Tuning a nanobody against a DUF4440 domain-containing protein

The target was a DUF4440 domain-containing protein from Mycobacteriales.

Target sequence: MNTELMALLDEKAIVDVTIRYATALDTKDWQRLRECFTPDAVARYGVIADCTGVDAIIEQVSDGMDYLAQTQHILTNHVVLLDGDSATCVCYLQAQHLRDNAKPSWNFILAGQYSDSLVRTGDGWRISERSLELWWTAGDPAVIARD

Starting nanobody, numbered sequentially rather than by an antibody scheme: QVQLVESGGGLVQAGGSLRLSCAASGNISGFYIVGWYRQTPGSQRELVATILGIDNKIAGNTNYVDSVKGRFTISGDNAKNTVYLQMSSLKPEDTAVYYCNLRLFLGFGRSPENYWGQGTQVTVSS

All structures and effects described here were computer predictions, and none was confirmed by experiment.

The first trial combined the nanobody mutations F31Y and F105L. F31, in CDR1, lay against a largely hydrophobic patch formed by the target's V47, I48, F108, L110, L134, T137 and I144, while F105, in CDR3, covered target P141, A142 and A145. Predicted affinity decreased, so the starting design remained the template, the best design so far. The variant had no reliably placed interface. Burying a hydroxyl at 31 or losing the ring at 105 could each have been costly.

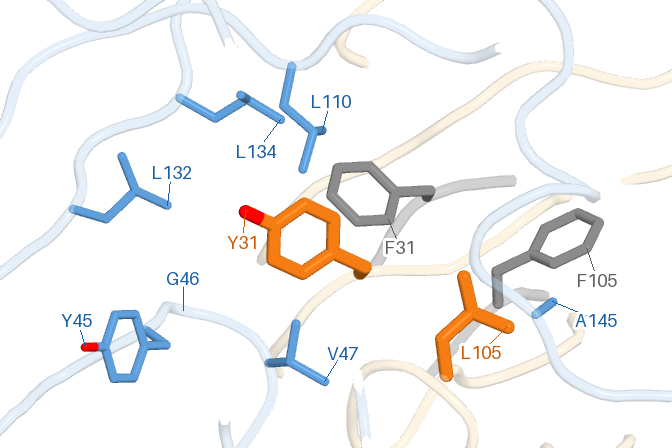
F31Y and F105L near target V47, L110, L134 and A145, with old side chains in gray, new ones in orange and target residues in blue. Here and below, any dashes link polar atoms that lie close in one sampled model; only those that persist from model to model count as bonds in the text.

Trial 2 introduced K57G and S111G. K57, in CDR2, grazed target W135, and S111, in CDR3, hydrogen-bonded to the backbone of target R146. The pair was predicted to impair binding, and the modelled complex became uncertain. Glycine can still make backbone hydrogen bonds, but its flexibility may have loosened either loop.

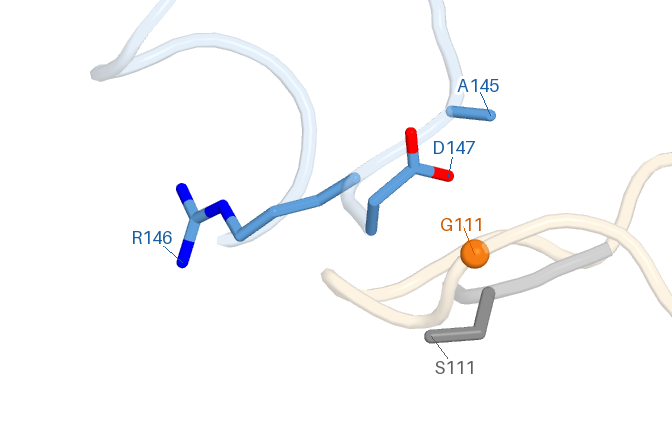
S111G overlaid on the template's pose, beside target A145, R146 and D147.

Trial 3 tested V34M, at a CDR1 position with no consistent target contact. Predicted affinity was essentially unchanged, and the template kept valine. Methionine stayed out of the interface too, which probably explains its neutrality.

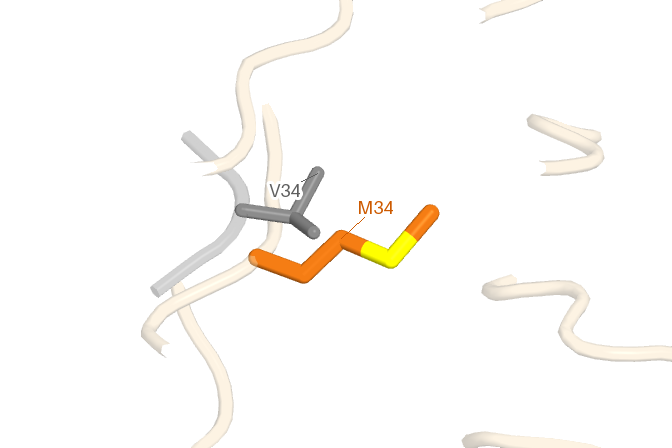
V34M, with no target residue near enough to draw.

In trial 4, R110K changed a CDR3 residue whose backbone hydrogen-bonded to that of target R146. Predicted affinity increased, and this variant became the template. Lysine preserved both the positive charge and the backbone bond, so the contacts did not explain the gain.

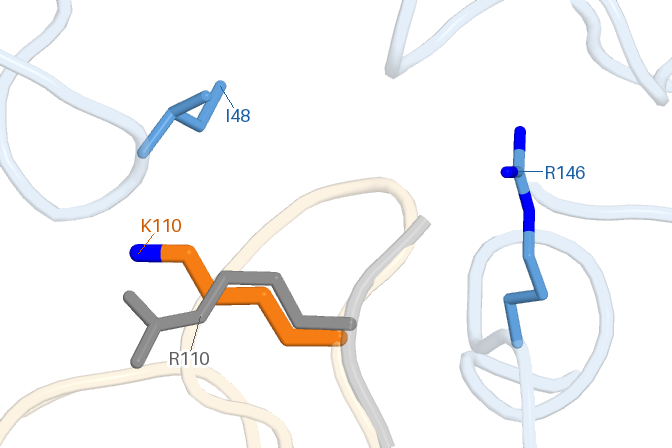
R110K with target I48 and R146.

Trial 5 paired K57R with P112L. In the template, K57 brushed target L134, and P112, in CDR3, rested on target A145. Together the mutations lowered predicted affinity and left the nanobody's placement unclear. Arginine retained the charge at 57, whereas leucine removed proline's backbone constraint, making P112L a plausible suspect, though this trial could not separate them.

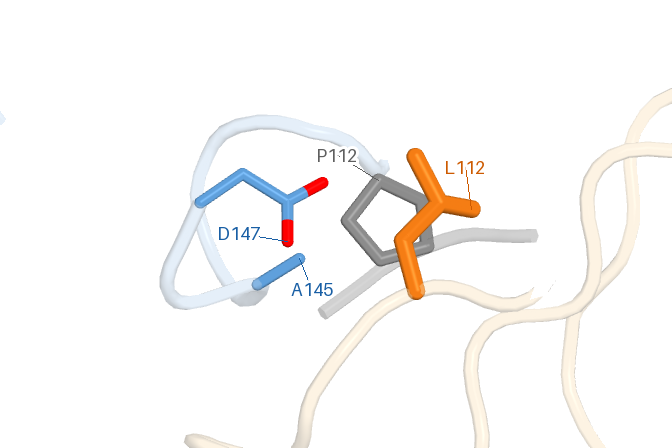
P112L beside target A145 and D147.

Next came S29D in CDR1 and L106Q in CDR3. Both original residues sat at the edge of the interface, S29 near target V47 and L106 near target V47 and I48. The combination was predicted to impair binding. No dependable binding arrangement emerged, but a charge or a polar amide may have been a poor neighbor for those hydrophobic side chains.

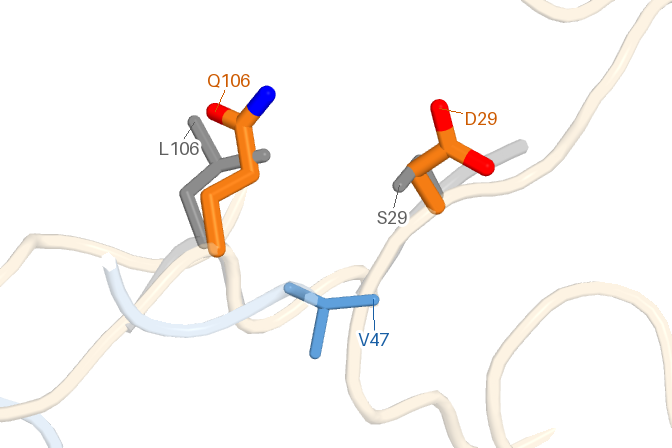
S29D and L106Q around target V47.

Trial 7 changed adjacent CDR3 residues with F108Q and G109R. The nanobody's F108 nestled among target I48, G64, M65, H97, L110 and I144, while the backbone of G109 hydrogen-bonded to target Y67 and the backbone of I144. Predicted affinity decreased sharply, and the complex could not be modelled with confidence. Glutamine probably made a poor substitute for a ring in that mostly nonpolar pocket, and arginine may have crowded the loop.

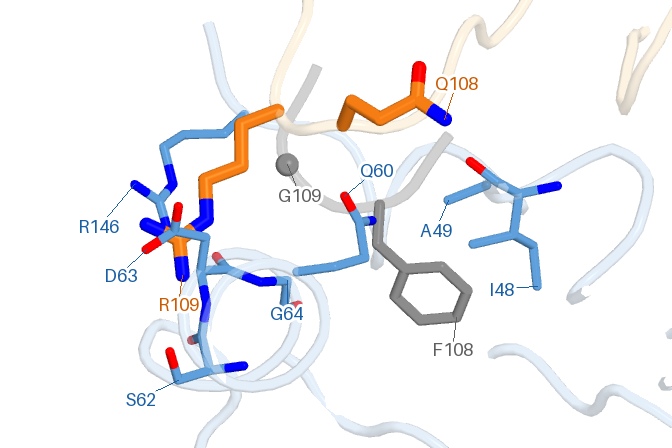
F108Q and G109R overlaid on the template's pose, near target I48, D63, G64 and R146.

Trial 8, F105Y, added a hydroxyl to the ring covering target P141, A142 and A145. Predicted binding stayed about level, and the mutation was not retained. Tyrosine touched the same residues, although the nanobody's P112 lost its contact with target A145. Either aromatic ring seemed able to cover this surface.

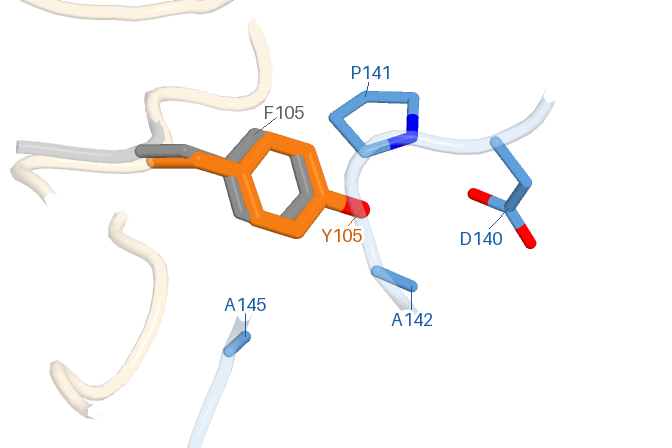
F105Y against target D140, P141, A142 and A145.

E113Y, in trial 9, altered a CDR3 residue that had no stable partner on the target. There was no appreciable change in predicted affinity, so glutamate stayed. Tyrosine found no partner either, suggesting that an aromatic ring offered little at this position.

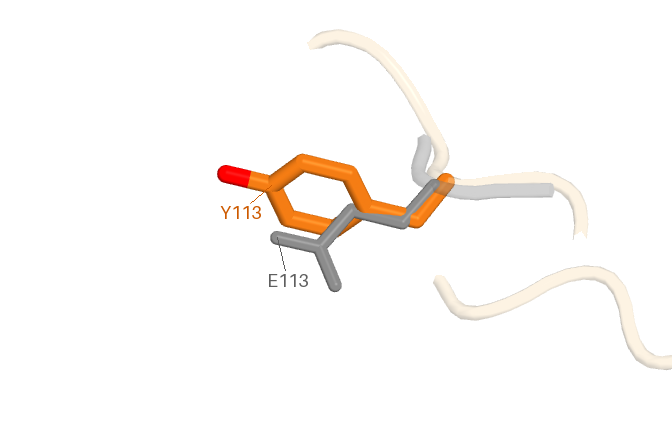
E113Y, with no target residue within drawing range.

Trial 10 tested P112L alone, replacing the proline that rested on target A145. It was predicted to impair binding, and the interface became poorly defined. This mutation was therefore enough to cause a loss without K57R. Proline's rigid ring may have held this stretch of CDR3 in line with the target's C-terminal tail.

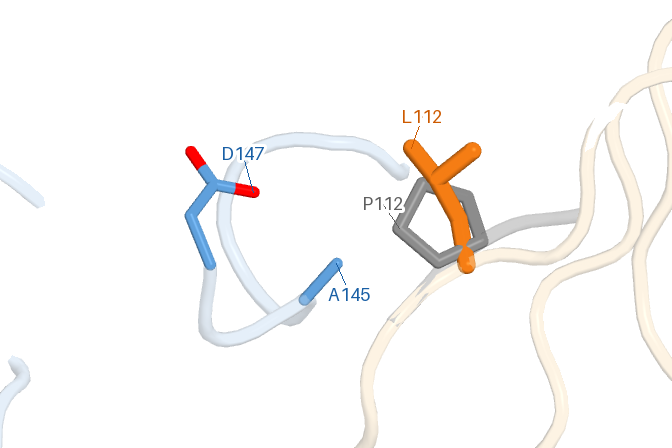
P112L with target A145 and D147.

Trial 11 combined I54F in CDR2 with L106P in CDR3. I54 leaned on target L134, and L106 made only glancing contact with target V47 and I48. Predicted affinity increased greatly, and both mutations entered the template. F54 spread across target L134, W135, W136 and T137, and the nanobody's K57 gained a hydrogen bond to the backbone of W135. P106 remained peripheral. The broad phenyl ring likely covered that target strand better, though proline could also have helped by stiffening CDR3.

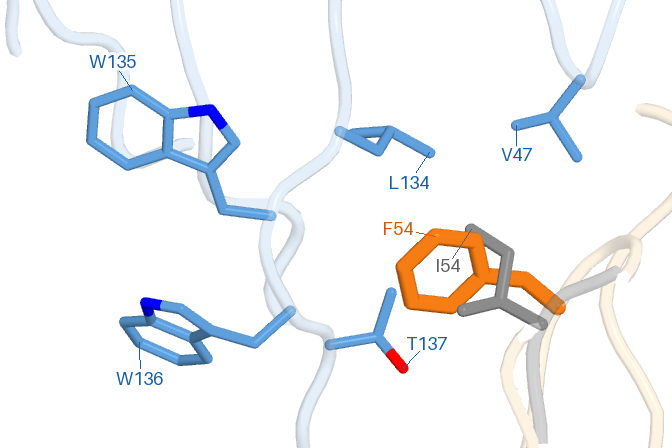
I54F alongside target V47, L134, W135, W136 and T137.

In trial 12, the mutations were D55G and S111R. D55, in CDR2, lay against target V47, while S111 by now only skimmed target R146. The pair was predicted to improve binding and was carried forward. G55 made little contact with V47, and R111 formed a backbone-to-backbone hydrogen bond with R146. Removing a charge beside valine may have helped, as may restoring the backbone pairing, but their shares were not separated.

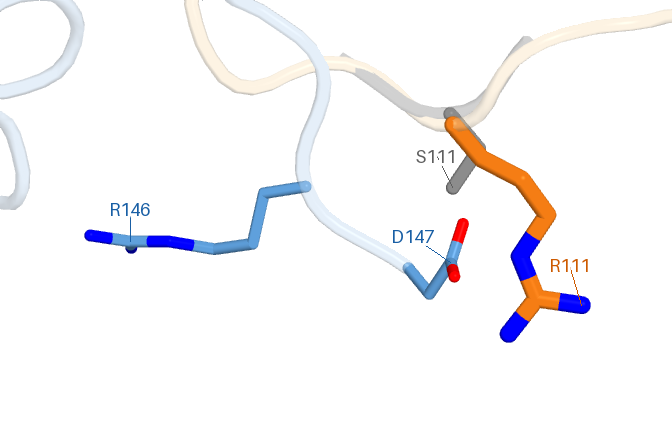
S111R next to target R146 and D147.

Trial 13 brought S29P together with the reversion F54I. S29 lightly touched target V47, and F54 covered the target strand from L134 to T137. Predicted affinity decreased. P29 stayed marginal, while I54 reached target V47, L134, W136 and T137 but missed W135. Elsewhere in the nanobody, L52 gained contact with target P141, and F31 lost target V47. The result fitted a preference for a ring at 54, although a cost from P29 could not be excluded.

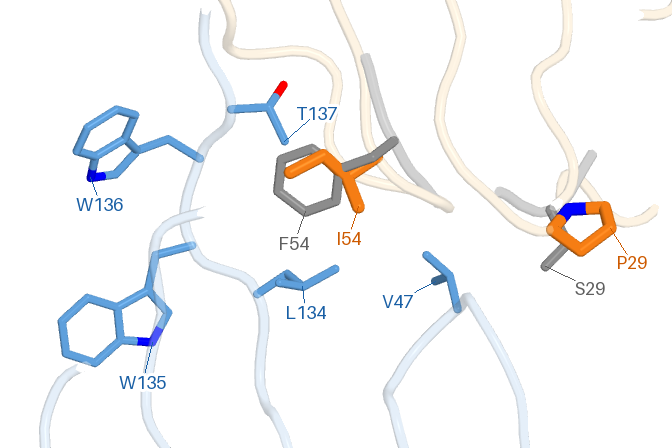
S29P and F54I with target V47 and L134 through T137.

Trial 14 made the mutations F31V and P106F. F31 still occupied its broad hydrophobic patch, and P106 sat at the fringe of target V47 and I48. A large decrease in predicted affinity followed. V31 touched target V47, F108 and P141, giving up I48, L110, L134, T137 and I144, while F106 only grazed target I48 and A49. Other contacts shifted too: the nanobody's F108 traded target M65 for L68, its L52 met target P141, and its G109 gained a hydrogen bond to target R146. Valine was probably too small for the patch, though losing P106 may also have mattered.

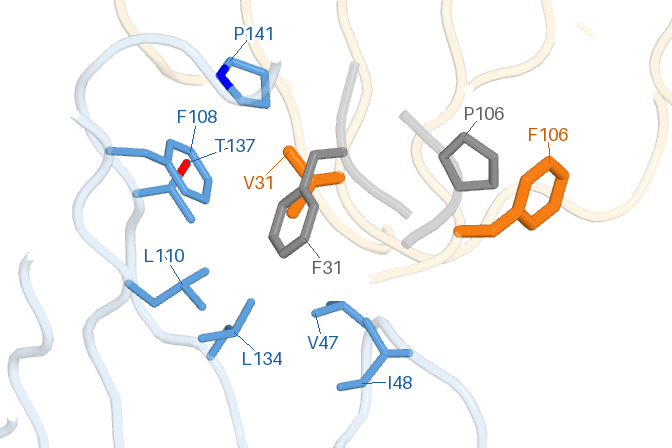
F31V and P106F among target V47, I48, F108, L110, L134, T137 and P141.

Trial 15 tested G109D, at the glycine whose backbone bonded to target Y67 and I144. This single mutation was predicted to impair binding severely, leaving no trustworthy model of the interface. Since the variant carrying arginine here had also fared badly, the position may have needed glycine's small size or backbone freedom more than any particular charge.

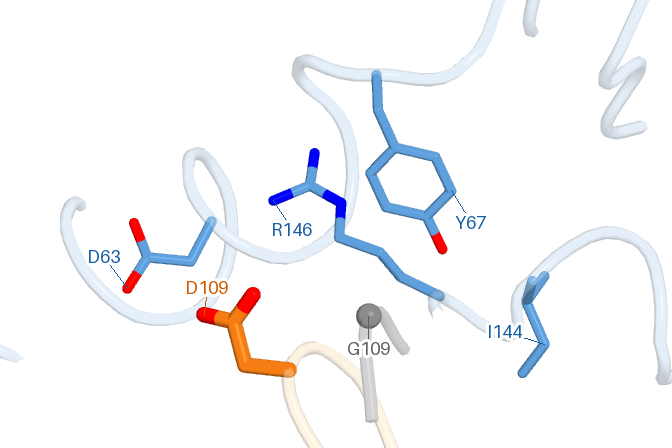
G109D overlaid on the template's pose, near target D63, Y67, I144 and R146.

Trial 16 combined F31L and F108H, replacing two nanobody phenylalanines whose neighboring footprints shared target I48, L110 and I144. Predicted affinity decreased steeply, and the variant's position on the target was unresolved. Leucine lacks a flat aromatic face and histidine is smaller and more polar than phenylalanine, so either could have disrupted the hydrophobic center of the interface.

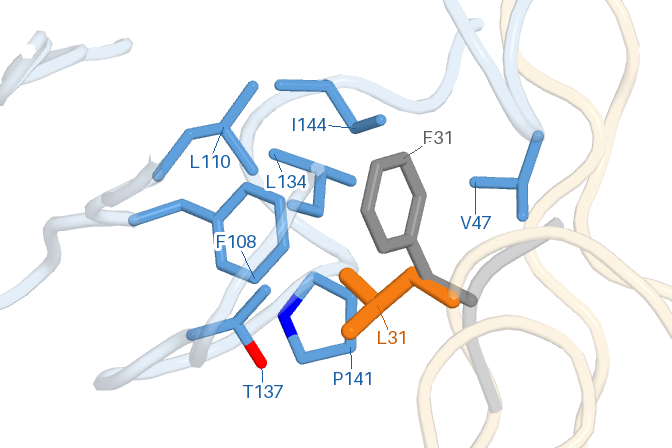
F31L overlaid on the template's pose, among target V47, F108, L110, L134, T137, P141 and I144.

The best design overall came from trial 12 and carried I54F, D55G, L106P, R110K and S111R. Its predicted binding was far better than that of the starting nanobody, and its interface was modelled with confidence.

Final sequence: QVQLVESGGGLVQAGGSLRLSCAASGNISGFYIVGWYRQTPGSQRELVATILGFGNKIAGNTNYVDSVKGRFTISGDNAKNTVYLQMSSLKPEDTAVYYCNLRLFPGFGKRPENYWGQGTQVTVSS

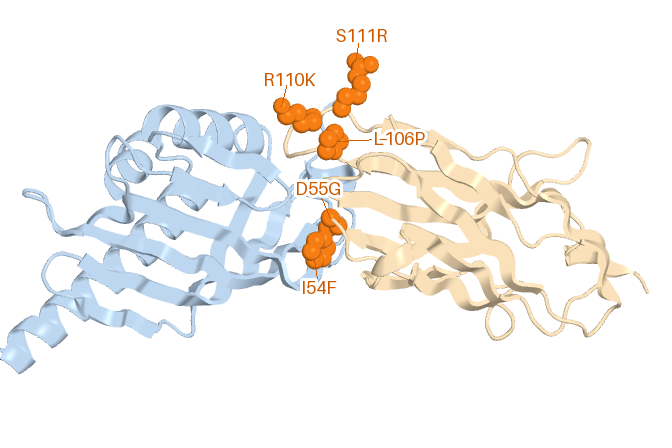
The final complex, with the target in pale blue, the nanobody in pale orange and side chains that differ from the start as orange spheres.

Against this target, the predictions favored phenylalanines at nanobody positions 31 and 108, covering the hydrophobic surface around target I48, L110 and I144. Beside them, the nanobody's I33 touched target P141, and position 105 accepted phenylalanine or tyrosine over target P141, A142 and A145. The best design extended this footprint with F54 along the target's L134 to T137 strand and a hydrogen bond from K57 to that strand's backbone.

The predictions also favored a CDR3 whose backbone paired with target I144 and R146, with glycine at 109, lysine over arginine at 110 and proline at 112. F54 with P106, and G55 with R111, were supported as pairs. The clearest things to avoid were aspartate at 109 and leucine at 112. Combined mutations also argued against smaller or more polar residues at 31 and 108, and against added polarity near target V47 and I48, while the mutations outside the interface, at 34 and 113, offered no predicted benefit.